# Interface edits in a nanobody against a peptidase S8/S53 domain-containing protein

Target, from a Pseudomonadota peptidase S8/S53 domain-containing protein: MSVTVGIVDGGFGRVPATALQAGASFVTDGEGHVRREPATGRTLPHGEAVAALVLAAEPSAGLIDARVASPDHQPTPRAVATAIDWCVGEGARVINLSLGLLEDRAVLRDACDRAIARGVVLVAAAPARGTPVFPAAYPGVLSVSGDARCAMGQWSLLNRETAGRALYGCCPAGPDDARGGASMATARFTGIVARLLARFPCAGRNGLAEYLAACANWRGREYKGIAEIVS

Starting nanobody (VHH): QVQLVESGGGLVRTGGSLRLSCAASGSISSLLVMKWYRQAPGLQREWIATIALFSAANYASSVEGRFTGSRENEETVYLYLNNLEPEDTAVYYCEVAQVDRKRRYWGQGTQVTVSS

Here is the predicted structure of the unmutated complex.
């Protein structure tokens, strides 16, 4: 059994072709409209790493390549929202959002609400500290930060409610154990969720959340020495 | 409804080992959280391990390094008890929670007795 995972990022092309189910780019034009275009051109190293980590955690996943960033463009709330809607329409069960926008925009919130209403699990990166980022801060989104206590395949329960803080933690290392942070932790957590949903395709969001809380390997915030934290 | 059968208990000398098993029935389609507890005579029931399907087991500090849990499949878990000490004498219980239905089930327990 397999599960379809949408990856809203800078694109990927290094995963096996058999894993790719669909691809598109979402580009904001000079008038602020978002256009869907073929997924062509150079990918970003960030998107390649995210896709690799999702597949490493769940090798049977089918991937949707939803590009919202490129060497020439930064993601916009409207482009991310459009990409989310498109991933849902292409059959994504889980969407990885290894990104964080600083502004709370209704267009992005509404897209997340639509996806959640369709039973799609949204997994989004949140910084370990600092101000809220979006879509991680929206209700119903599974927010993830890096947690160095987590080995591969482990996760932590950091908080029981969003309140501008990550709910979960996961291993922050990039591919090949390079440094990676919240984006890489998010990708690994997406893979864990995909693995659970491949086994239990009828699992509802509340049952999934309770399972993730009950089986977390770590609980509460990771603390480092005060000198390491004050930076 | 979920039914649980624990087995594998017995009498063993200090330093010995046992393998406990817990088999659940009637629970094929639910997300299950499976845990081991123990209860020594006159004491409260004590959590000792949580066995996840796709993650490393979690252990109480009193048994970490000596006990190892594994999950054969969705319905069966093992607990390997190594380097047993008289303080490990207890009835060992399996608990299963169907988290999507908020139901918890306990087995009848299996006795472990560690002699010096």
């Amino acid at each position: 059994m397999s599960v379809t995972v949408g990856i809203v990022d800078g694109g990927f092309g290094r995963v096996p072709a058999t894993a790719l189910q669909a691809g598109a780019s979402f580009v904001t034009d000079g008038e602020g409209h978002v256009r869907r275009e073929p997924a062509t051109g150079r990918t970003l190293p960030h998107g390649e790493a995210v896709a690799a980590l999702v597949l490493a955690a769940e090798p049977s996943a089918g991937l949707i390549d939803a590009r919202v960033a490129s060497p020439d463009h930064q993601p916009t709330p409207r482009a991310v929202a459009t990409a989310i809607d498109w991933c849902v329409g292409e059959g994504a069960r889980v969407i990885n959002l290894s990104l964080g926008l600083l502004e709370d925009r209704a267009v992005l919130r509404d897209a997340c609400d639509r996806a959640i209403a369709r039973g799609v699990v949204l997994v989004a990166a949140a910084p370990a500290r600092g101000t809220p980022v979006f879509p991680a801060a929206y209700p119903g989104v599974l927010s993830v930060s890096g947690d160095a206590r987590c080995a591969m395949g482990q996760w932590s329960l950091l908080n029981r409610e969003t309140a501008g803080r990550a709910l979960y933690g996961c291993c922050p290392a990039g591919p090949d154990d390079a440094r990676g942070g919240a984006s890489m932790a998010t990708a690994r957590f997406t893979g864990i969720v995909a693995r659970l949903l491949a086994r239990f395709p009828c699992a509802g969001r509340n049952g999934l959340a309770e399972y993730l809380a009950a089986c977390a390997n770590w609980r509460g915030r990771e603390y480092k020495g005060i000198a390491e934290i004050v930076s | 409804q979920v039914q649980l059968v624990e087995s594998g208990g017995g009498l063993v000398r200090t330093g010995g080992s046992l393998r406990l098993s817990c088999a659940a029935s009637g629970s094929i389609s639910s997300l299950l959280v499976m845990k081991w507890y123990r209860q020594a005579p006159g004491l409260q029931r004590e959590w000792i391990a949580t066995i996840a399907l796709f993650s490393a087991a979690n252990y109480a500090s009193s048994v970490e390094g000596r006990f190892t849990g594994s999950r054969e499949n969705e319905e069966t878990v093992y607990l390997y008890l190594n380097n047993l000490e008289p303080e490990d004498t207890a009835v060992y219980y399996c608990e299963v929670a169907q988290v999507d239905r908020k139901r918890r089930y306990w087995g009848q327990g299996t006795q472990v007795t560690v002699s010096s």

The site was a largely helical surface of the target, where Leu196, Phe200, Tyr211 and Cys215 offered hydrophobic packing alongside the charged Arg195, Arg199 and Glu210. Loops contributed Gln154, Trp155, Ala216 and Asn217. The starting binder engaged this surface through all three complementarity-determining regions (CDRs) and framework residue Glu74.

All structures and binding effects were calculated, and none was measured. Numbering is sequential along each chain rather than by an antibody scheme. Each candidate was made by editing the incumbent, the best binder up to that point.

## 1. Alanine 56 to aspartate

Changing alanine 56 to aspartate in CDR2 was predicted to stabilize the complex. Ala56 had formed a backbone hydrogen bond to target Asn217. Asp56 kept it and added a hydrogen bond to target Gln154. A short carboxylate is a good acceptor, so the gain plausibly came from reaching a polar partner that a methyl group could not use. This candidate became the incumbent.

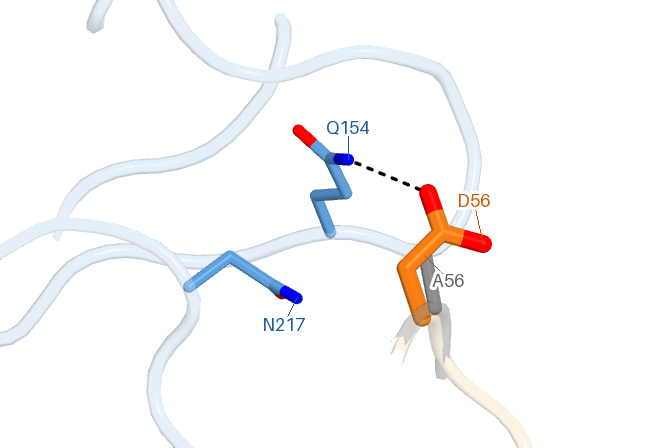
Alanine 56 to aspartate beside target Gln154 and Asn217, with the old side chain in gray, the new one in orange and target residues in blue. Dashes in these pictures mark polar contacts in a single prediction; the discussion ignores those that don't recur across predictions.

## 2. Edits at positions 28, 53, 54 and 56

This candidate combined isoleucine 28 to leucine, leucine 53 to phenylalanine, phenylalanine 54 to isoleucine and aspartate 56 to glutamate. Together they were expected to hurt binding severely. In the incumbent, Leu53 lay against target Phe200, Phe54 against target Arg195, Leu196 and Arg199, and Asp56 bonded to target Gln154 and Asn217, while Ile28 was peripheral. The edited binder could not be placed reliably. Reshaping three CDR2 contacts at once may have spoiled the fit, but no single edit could be blamed.

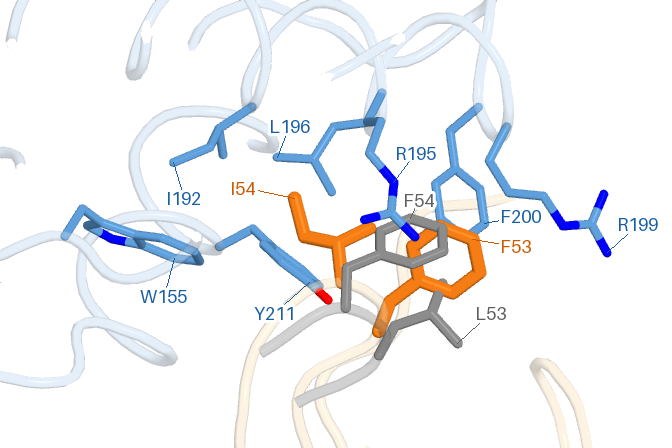
Phenylalanine 54 to isoleucine and leucine 53 to phenylalanine, with target residues including Arg195, Leu196, Arg199 and Phe200.

## 3. Alanine 52 to proline

The CDR2 edit alanine 52 to proline was predicted to destabilize the complex. Both residues rested against target Cys215, and binder Val99 even gained a contact with target Tyr211, so the contacts did not explain the loss. Proline restricts the backbone, which may have been costly in this particular sequence. The incumbent kept Ala52.

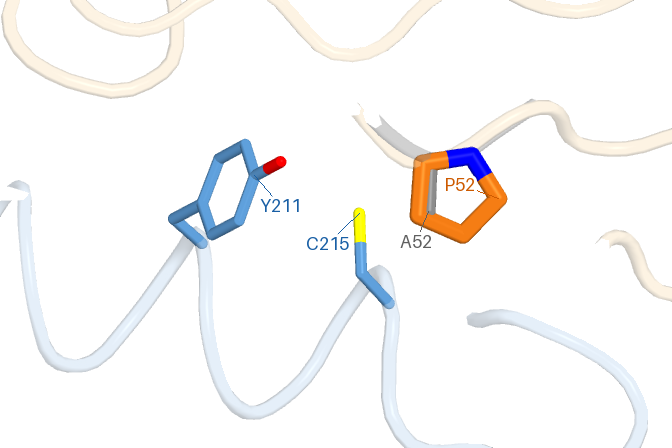
Alanine 52 to proline, with target Tyr211 and Cys215.

## 4. Phenylalanine 54 to leucine

For phenylalanine 54 to leucine, the prediction was a strongly destabilized complex. The aromatic ring had lain against target Arg195, Leu196 and Arg199, whereas the leucine variant yielded no dependable binding geometry. Arginine side chains have hydrocarbon stems that can pack against a ring, and in this sequence the smaller leucine may have covered them too poorly.

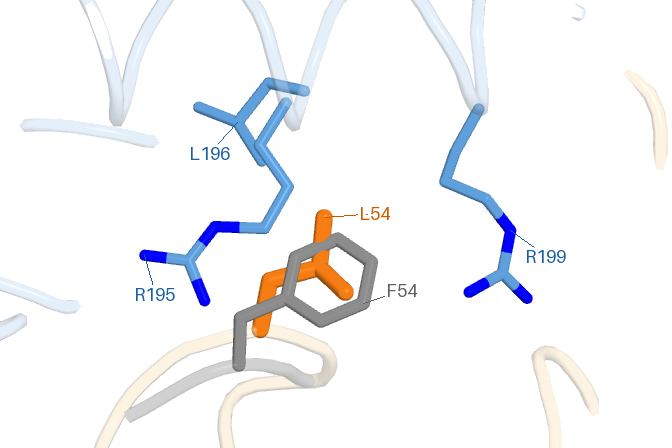
Phenylalanine 54 to leucine, with target Arg195, Leu196 and Arg199.

## 5. Serine 29 to threonine

Editing serine 29 to threonine in CDR1 was expected to hurt binding greatly. Ser29 had only grazed target Phe200, yet with Thr29 the binder's placement became uncertain. So marginal a contact did not account for the effect, although threonine's branched side chain might have altered the loop's preferred shape.

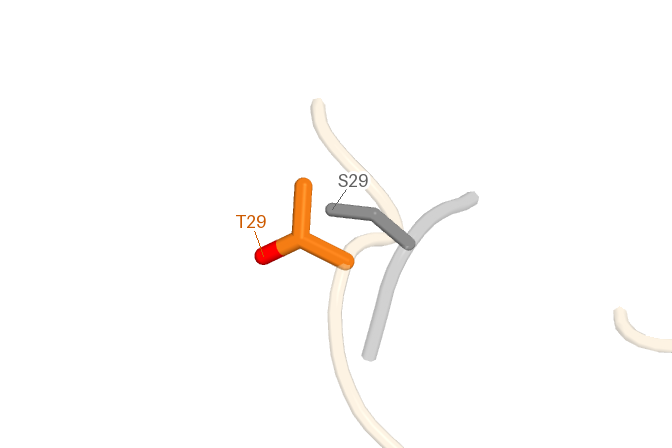
Serine 29 to threonine, with no target residue near enough to be drawn.

## 6. Valine 99 to leucine

In CDR3, valine 99 to leucine was predicted to destabilize the complex markedly. Val99 had sat against target Gly207 and Glu210, and no trustworthy arrangement emerged for its replacement. Leucine is also hydrophobic but reaches farther, and the surrounding loops, as they then stood, may not have accommodated it.

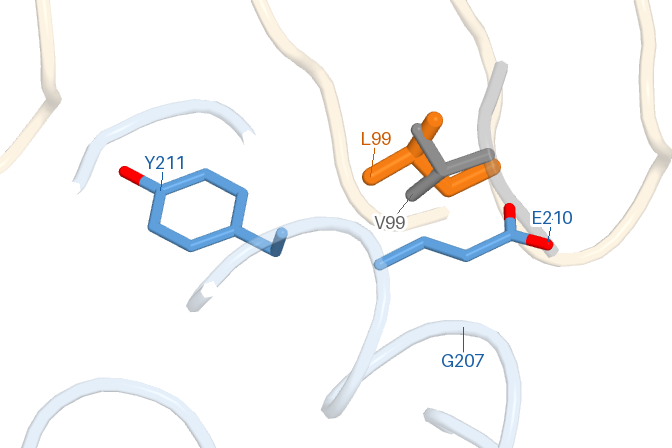
Valine 99 to leucine, with target Gly207, Glu210 and Tyr211.

## 7. Aspartate 100 to isoleucine

Aspartate 100 to isoleucine, also in CDR3, was expected to hurt binding substantially. Asp100 had made only glancing contact with target Gly207, and the variant had no well-defined position on the target. The contacts left this unexplained, though a branched hydrocarbon may have been a poor substitute at a position suited to a small polar group.

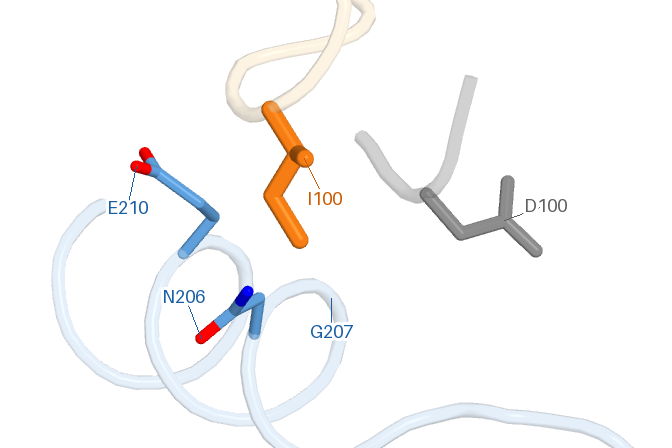
Aspartate 100 to isoleucine, overlaid on the incumbent's pose, with target Asn206, Gly207 and Glu210.

## 8. Edits at positions 29, 32, 33 and 52

Serine 29 to glutamate, leucine 32 to proline, valine 33 to threonine and alanine 52 to valine were introduced together. The set was predicted to destabilize the complex. Binder Ser29 and Leu32 had been marginal, but Val33 had packed against target Tyr211, Ala214 and Cys215, and Ala52 against the same cysteine. The new contacts could not be assigned with confidence. A hydroxyl in this hydrophobic patch, extra bulk at position 52 or a proline in CDR1 could each have contributed.

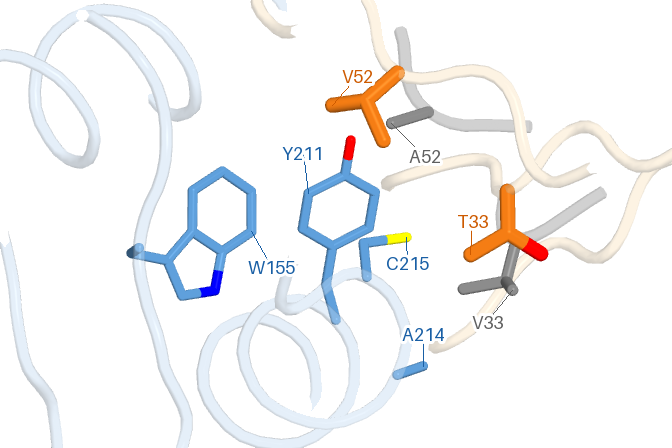
Valine 33 to threonine and alanine 52 to valine, with target Trp155, Tyr211, Ala214 and Cys215.

## 9. Edits at positions 28, 33, 54 and 99

This candidate carried isoleucine 28 to threonine, valine 33 to alanine, phenylalanine 54 to leucine and valine 99 to leucine. The combination was expected to hurt binding badly, and it gave no reliable model of the complex. Both leucine edits had already been unfavorable alone. Alanine also lacked the methyl groups with which Val33 had met target Tyr211, Ala214 and Cys215, but its share of the loss could not be separated.

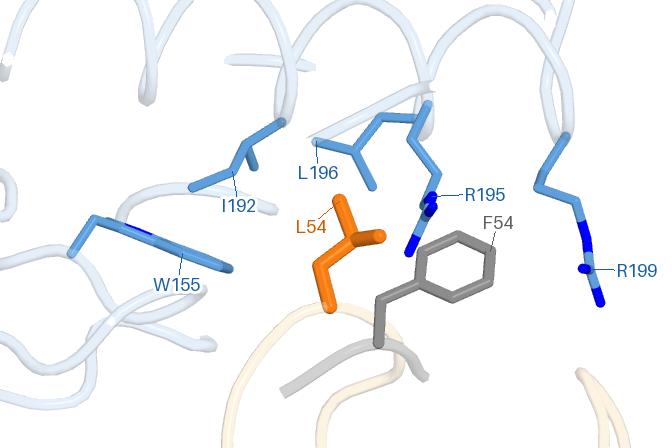
Phenylalanine 54 to leucine, with target Trp155, Ile192, Arg195, Leu196 and Arg199.

## 10. Edits at positions 29, 30, 33 and 52

The edits were serine 29 to arginine, serine 30 to asparagine, valine 33 to isoleucine and alanine 52 to valine. A large destabilization was predicted. The two serines had merely brushed target Phe200, while Val33 and Ala52 both adjoined target Cys215. Enlarging that pair may have crowded the cysteine, but the binder's position was unresolved and the serine edits could also have mattered.

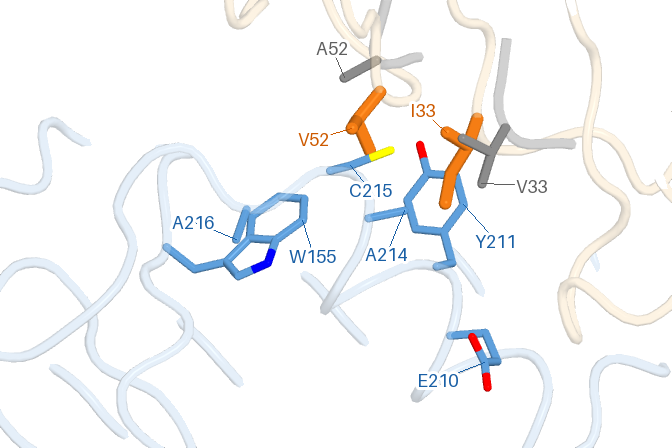
Valine 33 to isoleucine and alanine 52 to valine, overlaid on the incumbent's pose, with target residues including Tyr211, Ala214 and Cys215.

## 11. Leucine 53 to lysine

Changing leucine 53 to lysine was expected to hurt binding sharply. Leu53 had packed against target Phe200 and made a backbone hydrogen bond to target Tyr211, while the lysine variant could not be positioned convincingly. A flexible, charged side chain was probably a poor replacement for a compact hydrophobic one on this aromatic surface. The incumbent still differed from the start only at Asp56.

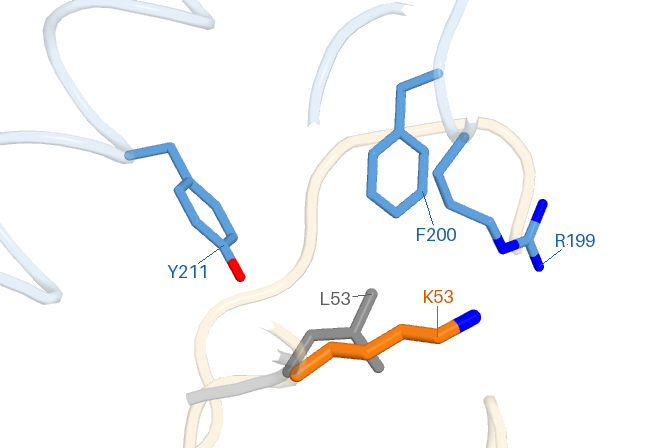
Leucine 53 to lysine, with target Arg199, Phe200 and Tyr211.

## 12. Edits at positions 28, 32, 54 and 99

This candidate combined isoleucine 28 to threonine, leucine 32 to tyrosine, phenylalanine 54 to leucine and valine 99 to leucine. The set was predicted to stabilize the complex, and all four edits passed into the new incumbent.

Whereas Leu32 had scarcely reached target Tyr211, Tyr32 packed against target Phe200, pairing two aromatic side chains. Leu54 retained target Arg195 and Leu196, gave up Arg199 and added a backbone hydrogen bond to Arg195. Leu99 kept target Gly207 and Glu210 and extended to Tyr211, while Thr28 remained peripheral. The unedited Asp100 gained hydrogen bonds to the backbone of target Gly204 and Gly207. In exchange, binder Val33 lost contact with target Ala214, and binder Glu74 with target Phe200.

Both leucine edits had been very unfavorable alone and in candidate 9, which differed from this one only in having Leu32 and Ala33. Tyr32 with an intact Val33 may therefore have supported a fit that suited the leucines, although no candidate isolated the tyrosine.

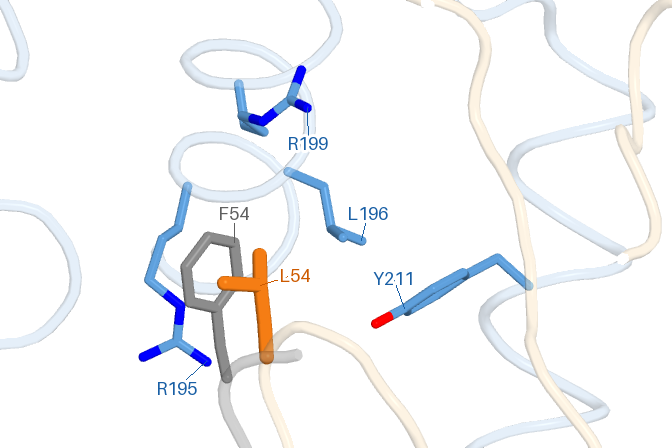
Phenylalanine 54 to leucine, with target Arg195, Leu196, Arg199 and Tyr211.

## 13. Aspartate 100 to leucine

Aspartate 100 to leucine was predicted to destabilize the complex severely. Asp100 now lay against target Ala203 and hydrogen-bonded to the backbone of Gly204 and Gly207. A leucine side chain cannot make those bonds, and the variant had no reliable placement. Together with candidate 7, this suggested that the glycine-rich stretch of the target preferred a polar partner.

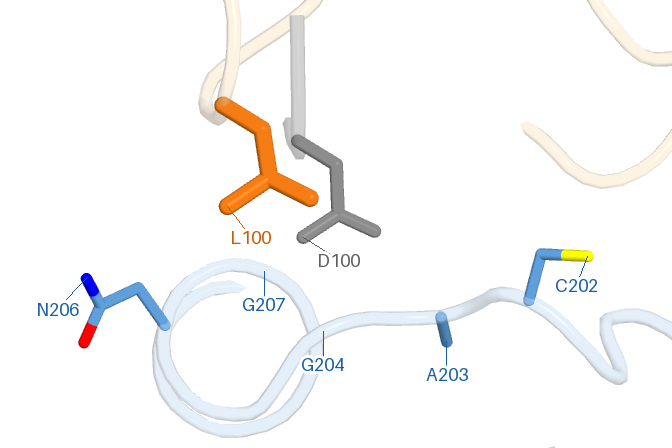
Aspartate 100 to leucine, overlaid on the incumbent's pose, with target residues including Ala203, Gly204 and Gly207.

## 14. Alanine 52 to proline

Alanine 52 to proline, applied to the current incumbent, was expected to help binding and was retained. Pro52 preserved alanine's contact with target Cys215. Elsewhere, binder Thr28 gained a backbone hydrogen bond to target Arg199, and binder Leu53 lost its bond to target Tyr211. This exchange did not clearly explain the gain. Since the same edit had been unfavorable in candidate 3, proline's rigidity probably suited CDR2 only in the context of the intervening edits.

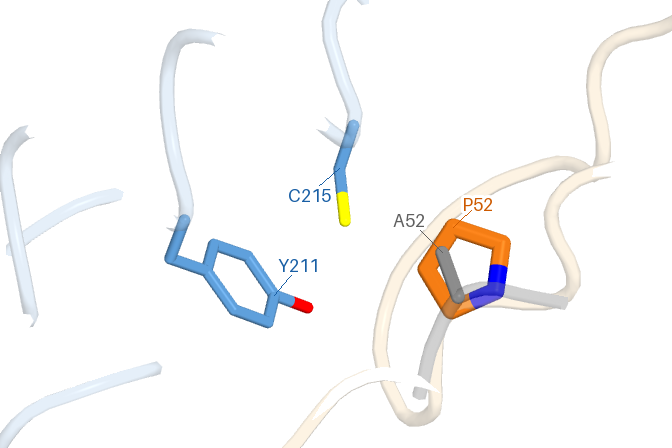
Alanine 52 to proline, beside target Tyr211 and Cys215.

## The resulting design and the target's preferences

Candidate 14 was the best design overall. It was predicted to form a far more favorable complex than the starting nanobody, with a confidently modelled interface, and it carried the new residues Thr28, Tyr32, Pro52, Leu54, Asp56 and Leu99.

Final nanobody: QVQLVESGGGLVRTGGSLRLSCAASGSTSSLYVMKWYRQAPGLQREWIATIPLLSDANYASSVEGRFTGSRENEETVYLYLNNLEPEDTAVYYCEVAQLDRKRRYWGQGTQVTVSS

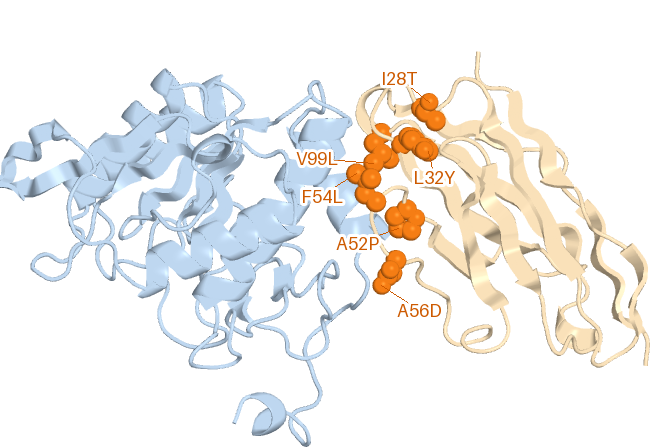
The whole final complex, with the target in pale blue, the binder in pale orange and side chains that differ from the start as orange spheres.

The predictions favored a hydrophobic center, with binder Leu31, Tyr32 and Leu53 around target Phe200, and binder Leu31, Val33 and Leu99 against target Tyr211. Compact nonpolar side chains at binder positions 33 and 52 met target Cys215, and a hydrophobic residue at 54 covered target Arg195 and Leu196.

Around that center they favored short acidic side chains: Asp56 for target Gln154, and Asp100 for the backbone of target Gly204 and Gly207. The model also retained binder Ser55 against target Trp155, a hydrogen bond from Asn58 to the backbone of target Ala216 and a salt bridge from Glu74 to target Arg199, although these positions, like Leu31, were never varied.

The predictions disfavored lysine at 53, isoleucine or leucine at 100, and every candidate that altered Ser29 or Val33, though Val33 was never edited alone. Pro52, Leu54 and Leu99 were each unfavorable as lone additions to the Asp56 design, and were favored only in sequences that also held Thr28, Tyr32 and Val33.